Substitutions in a minibinder against KdsC

The target is 3-deoxy-D-manno-octulosonate 8-phosphate phosphatase KdsC.

Target sequence: MAHISFEQISTFVFDVDGVLTDGTILVLENGLQARRMSIRDGYALQLAVRKDYHVLVISGAAASPVVDRLSKLGITEIHMGVSNKWELLRQYLHTHSISPAEVLFMGDDMPDYEVMTRVGLPACPADAIEDIAAISLYRSGLPGGAGCVRDVIEKVMRSRGHWMHESAVNSR

Starting binder sequence: MLEELKELIKSGEAEFSDGYPNGDYYWYFLRYKDNLFMAQVSIENEATDDEVLLIFAIMINLIQ

A model of the two together, with the target as the first chain:
Amino acid sequence: MAHISFEQISTFVFDVDGVLTDGTILVLENGLQARRMSIRDGYALQLAVRKDYHVLVISGAAASPVVDRLSKLGITEIHMGVSNKWELLRQYLHTHSISPAEVLFMGDDMPDYEVMTRVGLPACPADAIEDIAAISLYRSGLPGGAGCVRDVIEKVMRSRGHWMHESAVNSR
Amino acid sequence: MLEELKELIKSGEAEFSDGYPNGDYYWYFLRYKDNLFMAQVSIENEATDDEVLLIFAIMINLIQ
Repeated sequence: MAHISFEQISTFVFDVDGVLTDGTILVLENGLQARRMSIRDGYALQLAVRKDYHVLVISGAAASPVVDRLSKLGITEIHMGVSNKWELLRQYLHTHSISPAEVLFMGDDMPDYEVMTRVGLPACPADAIEDIAAISLYRSGLPGGAGCVRDVIEKVMRSRGHWMHESAVNSR
Repeated sequence: MLEELKELIKSGEAEFSDGYPNGDYYWYFLRYKDNLFMAQVSIENEATDDEVLLIFAIMINLIQ
């Protein structure tokens, strides 16, 4: 029996690499860098934003085209180059009067450990490291970059009756 | 591999966005099936569209 239901979640927080991506970057000698993200996750993120969920992306990585992709999904809270994820999140929650009990944080590796111990629903993708899986209340059956983000958004939104067709939301 | 991707773009199965500048970089995007591929290249080391498309084609093959 779960200690926290999905019905209490008003806020989604995601890492980028290993969550929204598969954790890999293609890097070439000429400095070209490339990443891959899921279109199915993009649909879910857009719908969550349109249904007035708080959606944050918090990453230690430097800014990249990921920022443009996420901004076009309607996400305004995109935080790159972050060293202390809990401090940033705590300040946001305080400013918006959000209880940590209402927060789902999905992370996959040790930089996410502290913030995940502080939120109401720590979650991880299927391929998260075991230290992170051990503190997660929910482990997706899908790996990073392959639908784990949509998995948790859909579960929360279905439990709250918010998962429905929106003609303005396209697969992106 | 590059020519196969070009055929997918011509047919509309894939959608390629030409590079546009953002700060010191050009940013590129390719949408194909359930994936959005994205790349950045320094403006000073500008790549051709074919060079970027080849990279995306390689990435498509790596996930198959």

All structures and binding effects here are predicted by computation, not measured.

Q: The binder's Phe29, on its third strand, rests against target Pro65 and Asp68. Would F29N help or hurt the predicted interaction?

A: Hurt. Asn29 makes no lasting contact, probably because its short amide cannot cover the target helix as a ring does.

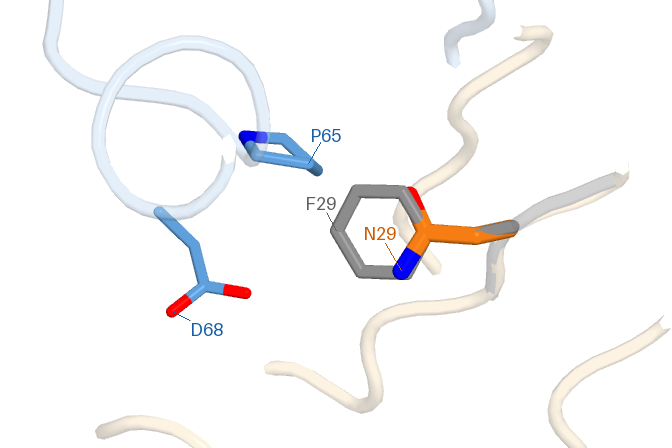
F29N beside target Pro65 and Asp68, with the old side chain gray, the new one orange and target residues blue. In every panel, a dashed line is a polar contact in that particular model; the text counts only contacts that most of the models share.

Q: On the binder's fourth strand, Asn35 hydrogen-bonds to target Arg36, Phe37 leans on that arginine, and Gln40 pairs backbones with target Gln33 while touching Pro65. Does N35K/F37Y/Q40N bring stronger predicted binding than the starting design?

A: No, it weakens greatly. Lys35 trades the Arg36 bond for one to the target's Gly145 backbone, while Tyr37 and Asn40 keep the old contacts. A positive charge beside arginine may be unfavorable, though no substitution is isolated.

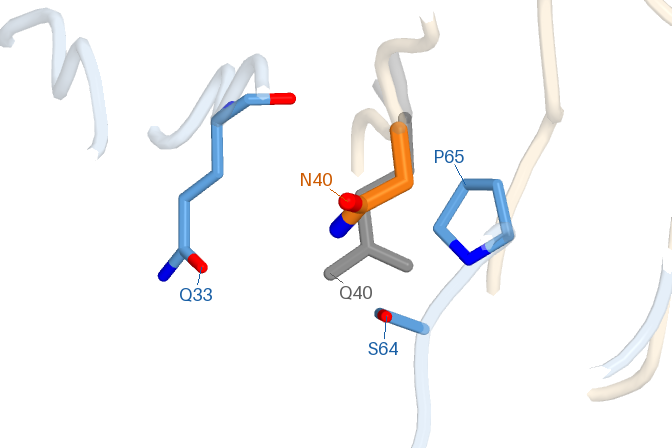
Q40N with target Gln33, Ser64 and Pro65.

Q: Binder Asp34, in a loop, pairs backbones with target Ile39 and touches Arg40. Would dropping D34Q from the panel mean missing a better binder?

A: No, it is predicted to bind about the same. Gln34 keeps both contacts, suggesting that a negative charge is dispensable here.

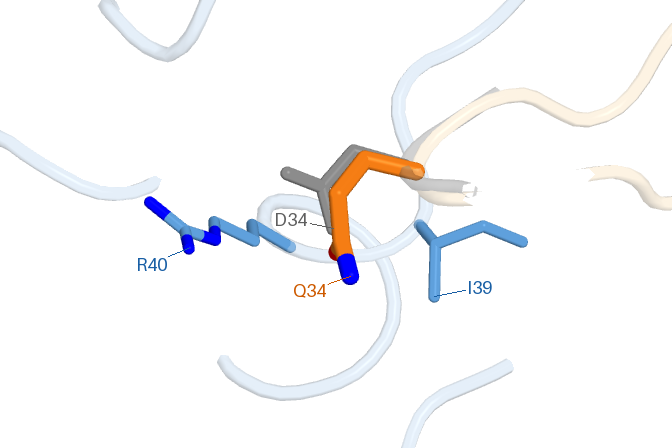
D34Q with target Ile39 and Arg40.

Q: Binder Trp27 covers target Ser64, Pro65 and Asp68, Phe29 shares the latter two, and Asp34 meets Ile39 and Arg40. Does W27F/F29Y/D34N make the binder less sticky?

A: No, it is about equally sticky in the prediction. Binder Tyr29 hydrogen-bonds to target Asp68, Asn34 to Ser38 and the nearby backbone, and Tyr20 to Lys72. Reduced packing at binder positions 27 and 29 may offset these gains.

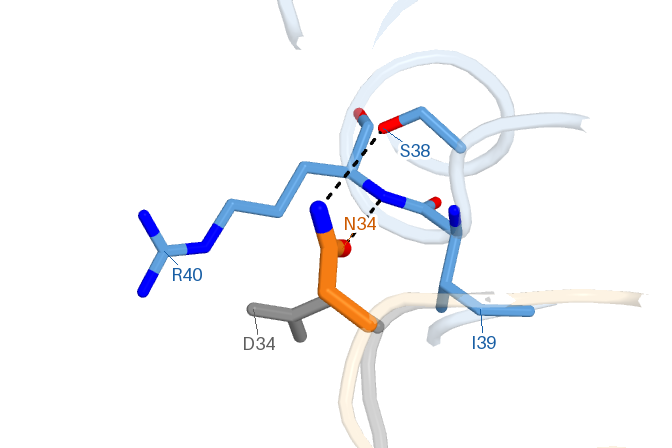
D34N with target Ser38, Ile39 and Arg40.

Q: Binder Phe29 lies on target Pro65 and Asp68, Lys33 grazes Ile39, and Asp34 meets Ile39 and Arg40. Does F29Y/K33Q/D34E damage predicted binding?

A: It does. Tyr29 bonds to target Asp68, Glu34 forms a salt bridge with Arg40, and Gln33 still just brushes Ile39. These contacts look favorable and leave the decline unexplained.

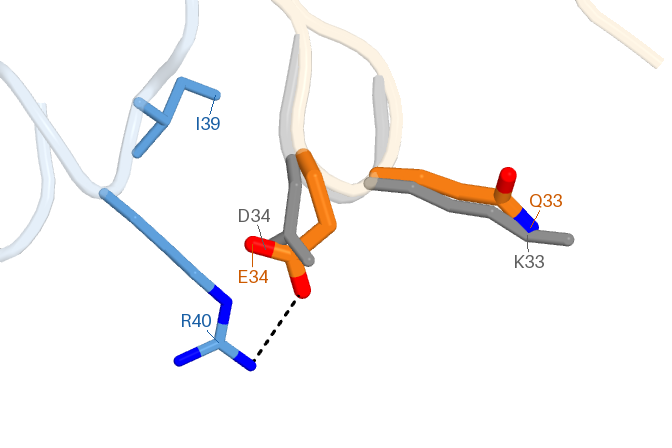
D34E and K33Q with target Ile39 and Arg40.

Q: Binder Trp27 and Phe29 cover the target's Pro65 and Asp68 patch, and Asp34 adjoins Ile39 and Arg40. Would W27I/F29Y/D34E help or hurt?

A: Help, by prediction, and this candidate becomes the current lead. Ile27 still touches target Pro65 and Asp68, Tyr29 hydrogen-bonds to Asp68 and the Arg69 backbone, and Glu34 keeps the loop contacts. Binder Tyr20 gains a bond to target Lys72, and Gln40 one to Arg35. Replacing bulky tryptophan may let these polar groups settle, but the previous candidate also differs at position 33, so W27I cannot take sole credit.

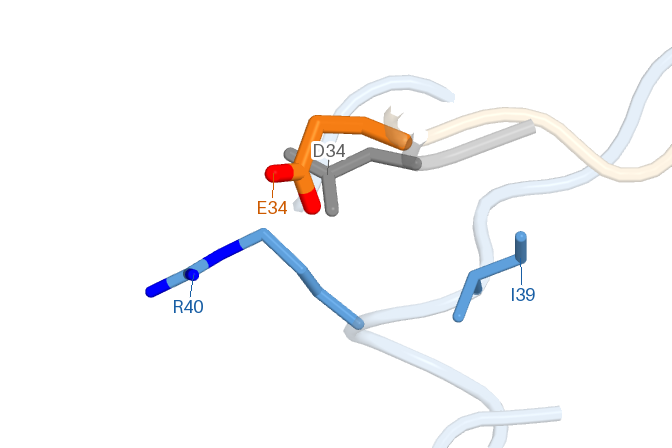
D34E with target Ile39 and Arg40.

Q: In the current lead, Tyr20 hydrogen-bonds to target Asp68 and Lys72, Val41 touches Leu32, and Glu51 skims Asn30 and Leu32. Does Y20G/V41F/E51N strengthen binding?

A: No, predicted binding weakens. Phe41 still meets target Leu32, but Gly20 and Asn51 make no steady contact, and binder Ala47 and Val52 leave Leu32. Both the missing tyrosine and crowding by the new ring could contribute.

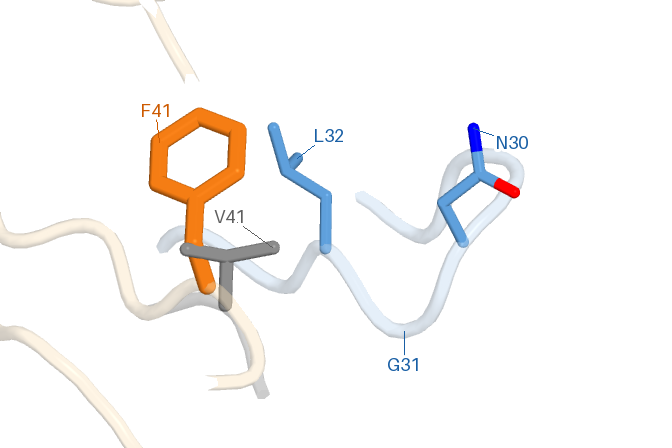
V41F with target Asn30, Gly31 and Leu32.

Q: Binder Arg31 lies against target Ile39 and bonds to the Ser171 backbone. Would setting R31K aside lose us a better binder?

A: No, modelled binding is about the same. Lys31 preserves both contacts, so either long, basic side chain seems to serve.

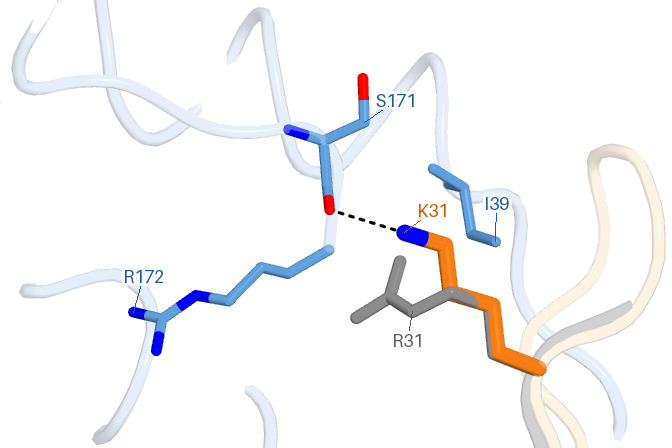
R31K with target Ile39, Ser171 and Arg172.

Q: Binder Met38 pairs backbones with target Arg35 and nestles among Arg35, Met37, Pro65, Val66 and Arg69. Phe37 touches Arg36, and Glu51 skims Asn30 and Leu32. Is F37Y/M38F/E51Q less sticky than the current lead?

A: Yes, far less in the prediction. Tyr37 stays on target Arg36, Phe38 loses Arg69, and Gln51 has no stable partner. A rigid ring may fit poorly at position 38, but F37Y also appeared in an earlier steep decline and remains a suspect.

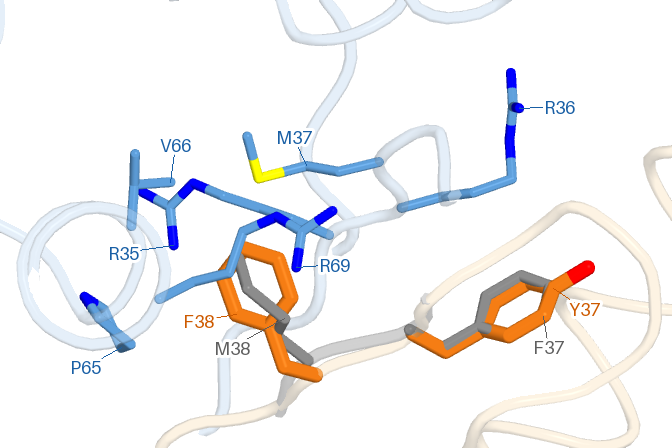
M38F and F37Y with target Arg35, Arg36, Met37, Pro65, Val66 and Arg69.

Q: Binder Arg31 contacts target Ile39 and Ser171, Phe37 contacts Arg36, and Met38 fills the hollow between Arg35 and Pro65. Does R31W/F37L/M38K damage binding?

A: It does, severely, by prediction. No reliable bound arrangement emerges, so new contacts cannot be described. Lysine between target Arg35 and Arg69 could be repelled, but that is conjecture.

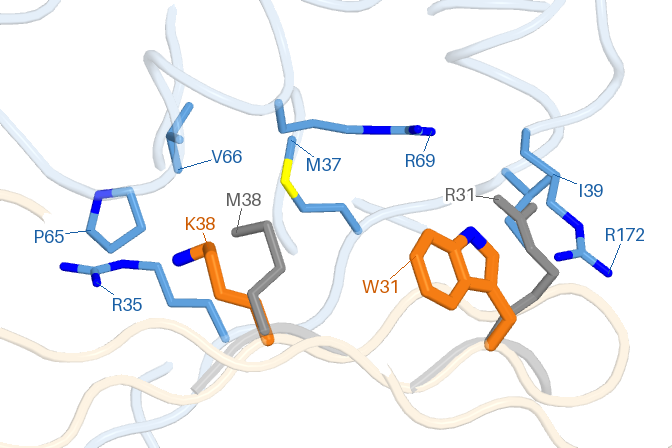
M38K and R31W with target Arg35, Met37, Ile39, Pro65, Val66 and Arg69.

Q: Binder Asn22 hydrogen-bonds to target Asp68, Glu34 meets Ile39 and Arg40, and Leu36 pairs backbones with Met37 while touching Arg69. Would N22R/E34T/L36W help or hurt?

A: It is predicted to hurt. Arg22 forms a salt bridge with target Asp68, Trp36 adds contact with Ile39, and Thr34 keeps the loop contacts. However, binder Tyr29 loses its bonds to Asp68 and Arg69, perhaps displaced by the larger newcomers.

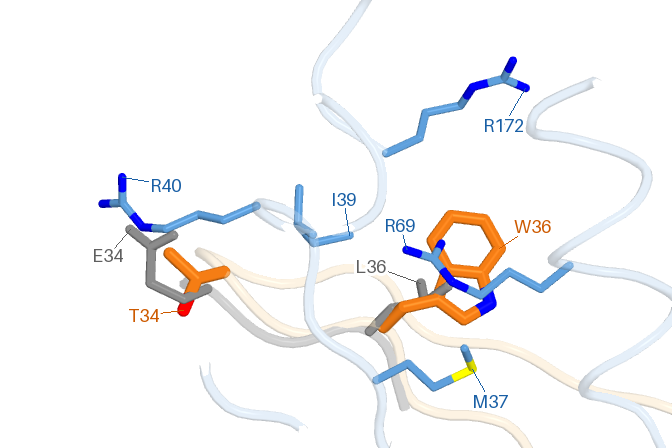
L36W and E34T with target Met37, Ile39, Arg40 and Arg69.

Q: Binder Gln40 pairs backbones with target Gln33, hydrogen-bonds to Arg35 and touches Pro65. Does Q40M bind more strongly than the current lead?

A: No, computed binding weakens. Met40 retains Gln33 and Pro65 but loses the Arg35 bond, and binder Ala47 and Val52 slip off target Leu32. Which loss matters is unclear.

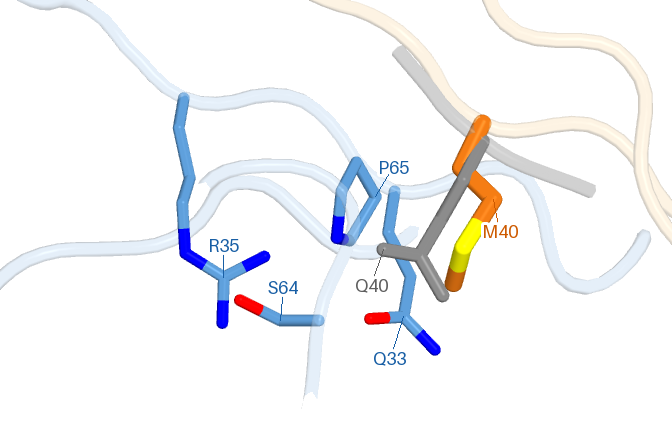
Q40M with target Gln33, Arg35, Ser64 and Pro65.

Q: Ile55, on the binder's second helix, sits against target Leu26, Leu28, Leu32, Gln33 and Ala34. Would skipping I55F mean overlooking a better binder?

A: No, predicted binding falls sharply. Phe55 still reaches the leucines and Ala34, but binder Ala47 and Val52 lose target Leu32 and Met38 loses Val66. The ring is probably too bulky, propping the helix away from this hydrophobic patch.

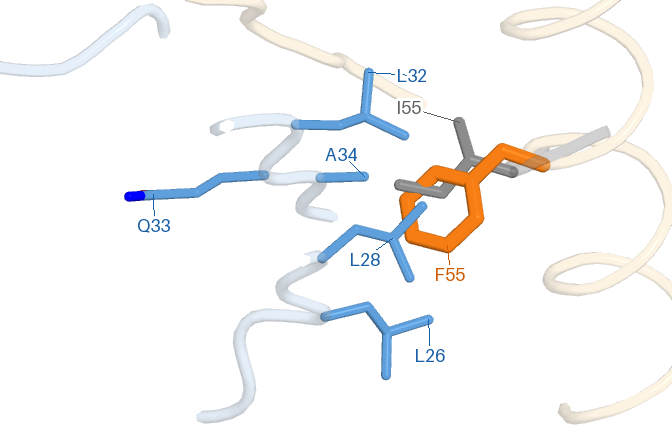
I55F with target Leu26, Leu28, Leu32, Gln33 and Ala34.

Q: Binder Ile27 touches target Pro65 and Asp68, Gln40 engages Gln33, Arg35 and Pro65, and Ile63 rests on Arg36. Does I27F/Q40K/I63E make the binder less sticky?

A: Yes, much less in the model. Glu63 gains a salt bridge with target Arg36 but sits near the like charge of target Asp22. Lys40 loses the Arg35 bond, Phe27 shifts from Asp68 toward Ser64, and binder Tyr20 loses its hydrogen bonds. Charge repulsion may contribute, though the blame cannot be apportioned.

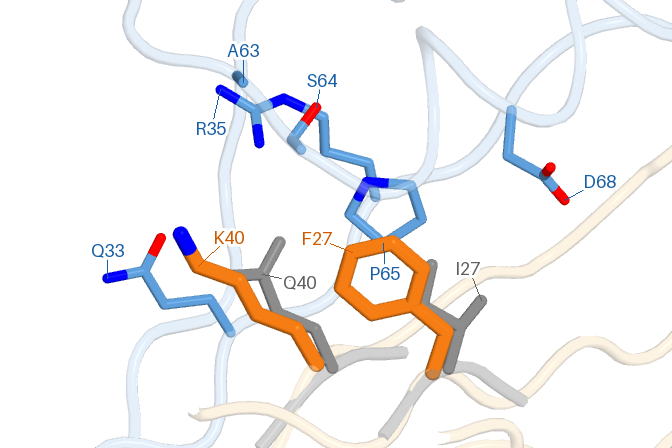
Q40K and I27F with target Gln33, Arg35, Ser64, Pro65 and Asp68.

Q: Binder Met38 lies among target Arg35, Met37, Pro65, Val66 and Arg69. Does M38L damage binding?

A: It doesn't; predicted binding holds steady. Leu38 keeps the backbone pairing with Arg35, but its side chain touches only Met37 and Pro65, so methionine's wider reach appears dispensable.

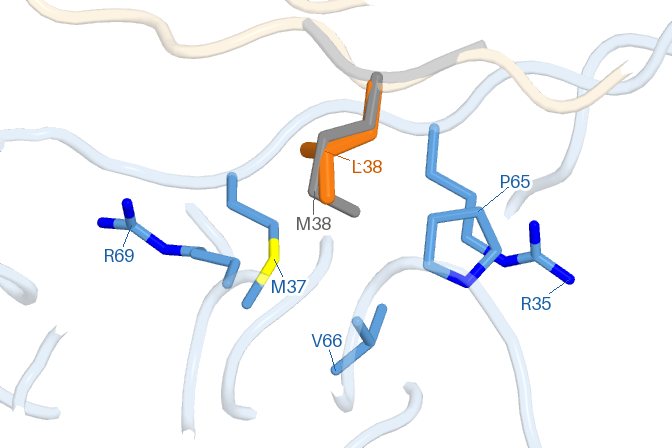
M38L with target Arg35, Met37, Pro65, Val66 and Arg69.

Q: Binder Gln40 hydrogen-bonds to the target's Gln33 backbone and to Arg35, and touches Pro65. Would Q40P help or hurt?

A: Neither, really, in the prediction. Pro40 keeps only Pro65, and binder Tyr20 loses its bonds too. New contacts of binder Ala39, Ile58 and Leu62 with target Ala34, Leu28 and Leu26, respectively, may compensate. Losing the Arg35 bond is therefore unlikely to explain the Q40M result by itself.

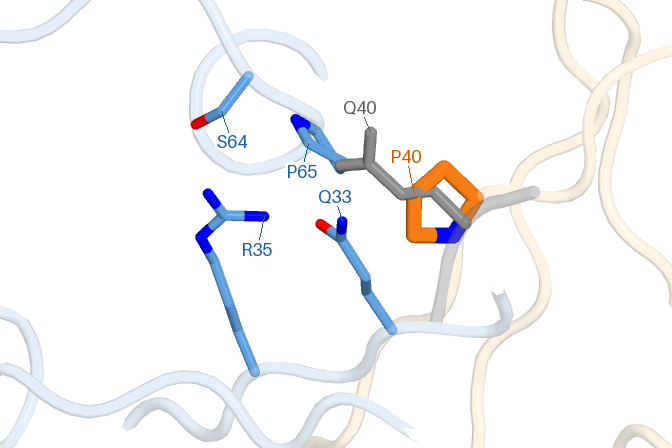
Q40P with target Gln33, Arg35, Ser64 and Pro65.

Q: Binder Met38 pairs backbones with target Arg35 and extends toward Met37, Pro65, Val66 and Arg69. Does M38Q bring stronger binding than the current lead?

A: Yes, stronger binding is predicted, and this becomes the current lead. Gln38 keeps the backbone pairing, touches Met37 and Pro65, and adds hydrogen bonds to Arg35 and the Pro65 backbone. Binder Tyr25 also reaches Pro65. Glutamine is about as long as methionine, and its amide probably satisfies polar groups that methionine and leucine merely cover.

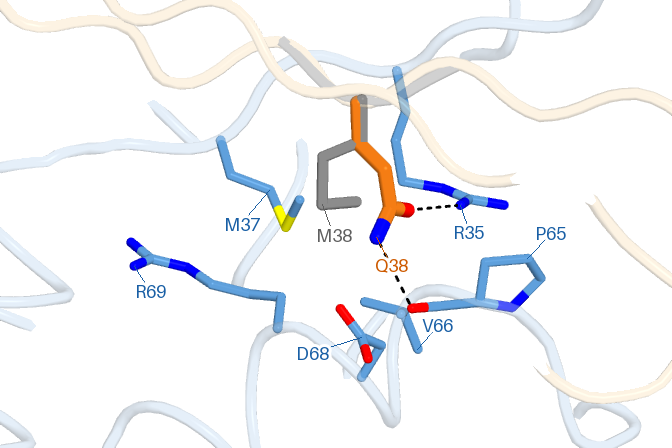
M38Q with target Arg35, Met37, Pro65, Val66, Asp68 and Arg69.

Q: Binder Arg31 touches target Ile39, Glu34 pairs backbones with Ile39 and now forms a salt bridge with Arg40, and Phe37 leans on Arg36. Would leaving out R31Y/E34Q/F37D mean missing a better binder?

A: No, predicted binding drops steeply, and the model cannot place this candidate on the target with confidence. Glutamine at position 34 was tolerated earlier, so suspicion falls more on the ring added at 31 or the one removed at 37.

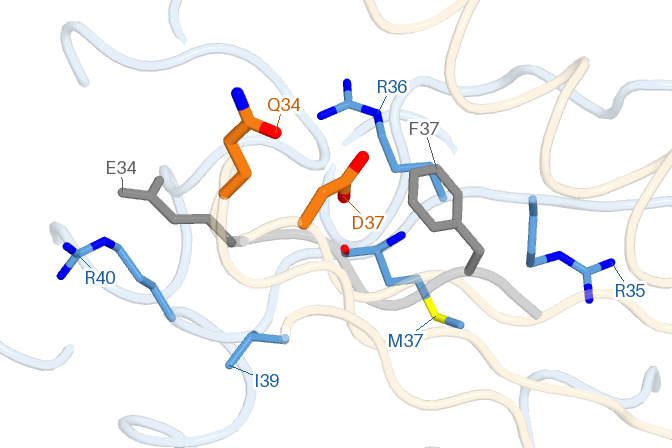
E34Q and F37D, laid onto the earlier design's pose, with target Arg35, Arg36, Met37, Ile39 and Arg40.

Q: Binder Ala39, on the fourth strand, only brushes target Gln33 and Ala34. Does A39Q make the binder less sticky?

A: Yes, far less by prediction. Gln39 presses on target Ala34, while binder Ile55 loses Leu26 and Gln33, and Tyr25 loses Pro65. There seems to be too little room here for a long polar side chain.

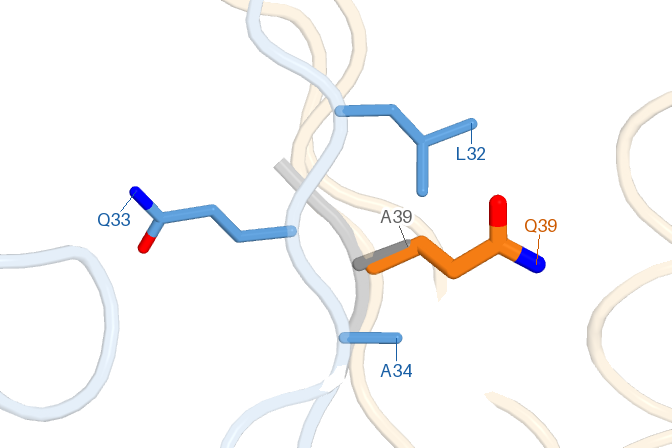
A39Q with target Leu32, Gln33 and Ala34.

The best design overall carries W27I/F29Y/D34E/M38Q. It is predicted to bind better than the start, with a confidently modelled interface.

Final binder sequence: MLEELKELIKSGEAEFSDGYPNGDYYIYYLRYKENLFQAQVSIENEATDDEVLLIFAIMINLIQ

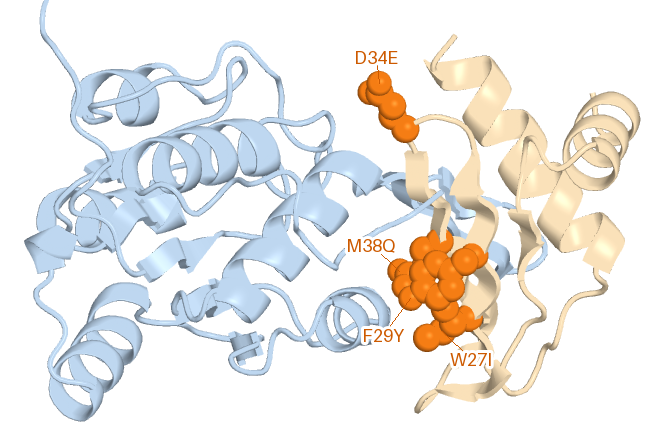
The final complex, with the target pale blue, the binder pale orange and the side chains that differ from the start as orange spheres.

The predictions favor a binder whose positions 34, 36, 38 and 40 pair backbones with target Ile39, Met37, Arg35 and Gln33, though the last pairing can be spared. The clearest side-chain gain is glutamine at 38, bonding to target Arg35 and the Pro65 backbone. Position 34 tolerates acids or amides, and 31 takes arginine or lysine. Asn35 and Phe37, facing target Arg36, are best retained, although neither was changed alone.

Against the target helix bearing Pro65, Asp68 and Lys72, the favored combination is compact Ile27 with hydrogen-bonding Tyr20, Asn22 and Tyr29. Against target Leu26, Leu28, Leu32 and Ala34, it is the binder's aliphatic Val52, Ile55, Ile58 and Met59, with small Ala39 alongside.

The predictions argue against added bulk at binder positions 39 and 55, asparagine at 29 and methionine at 40. Less certainly, they disfavor lysine near the target's arginines at binder positions 35, 38 and 40, and an acid at 63. A new salt bridge is no assurance of improvement, since several candidates gain one and are still predicted to bind worse.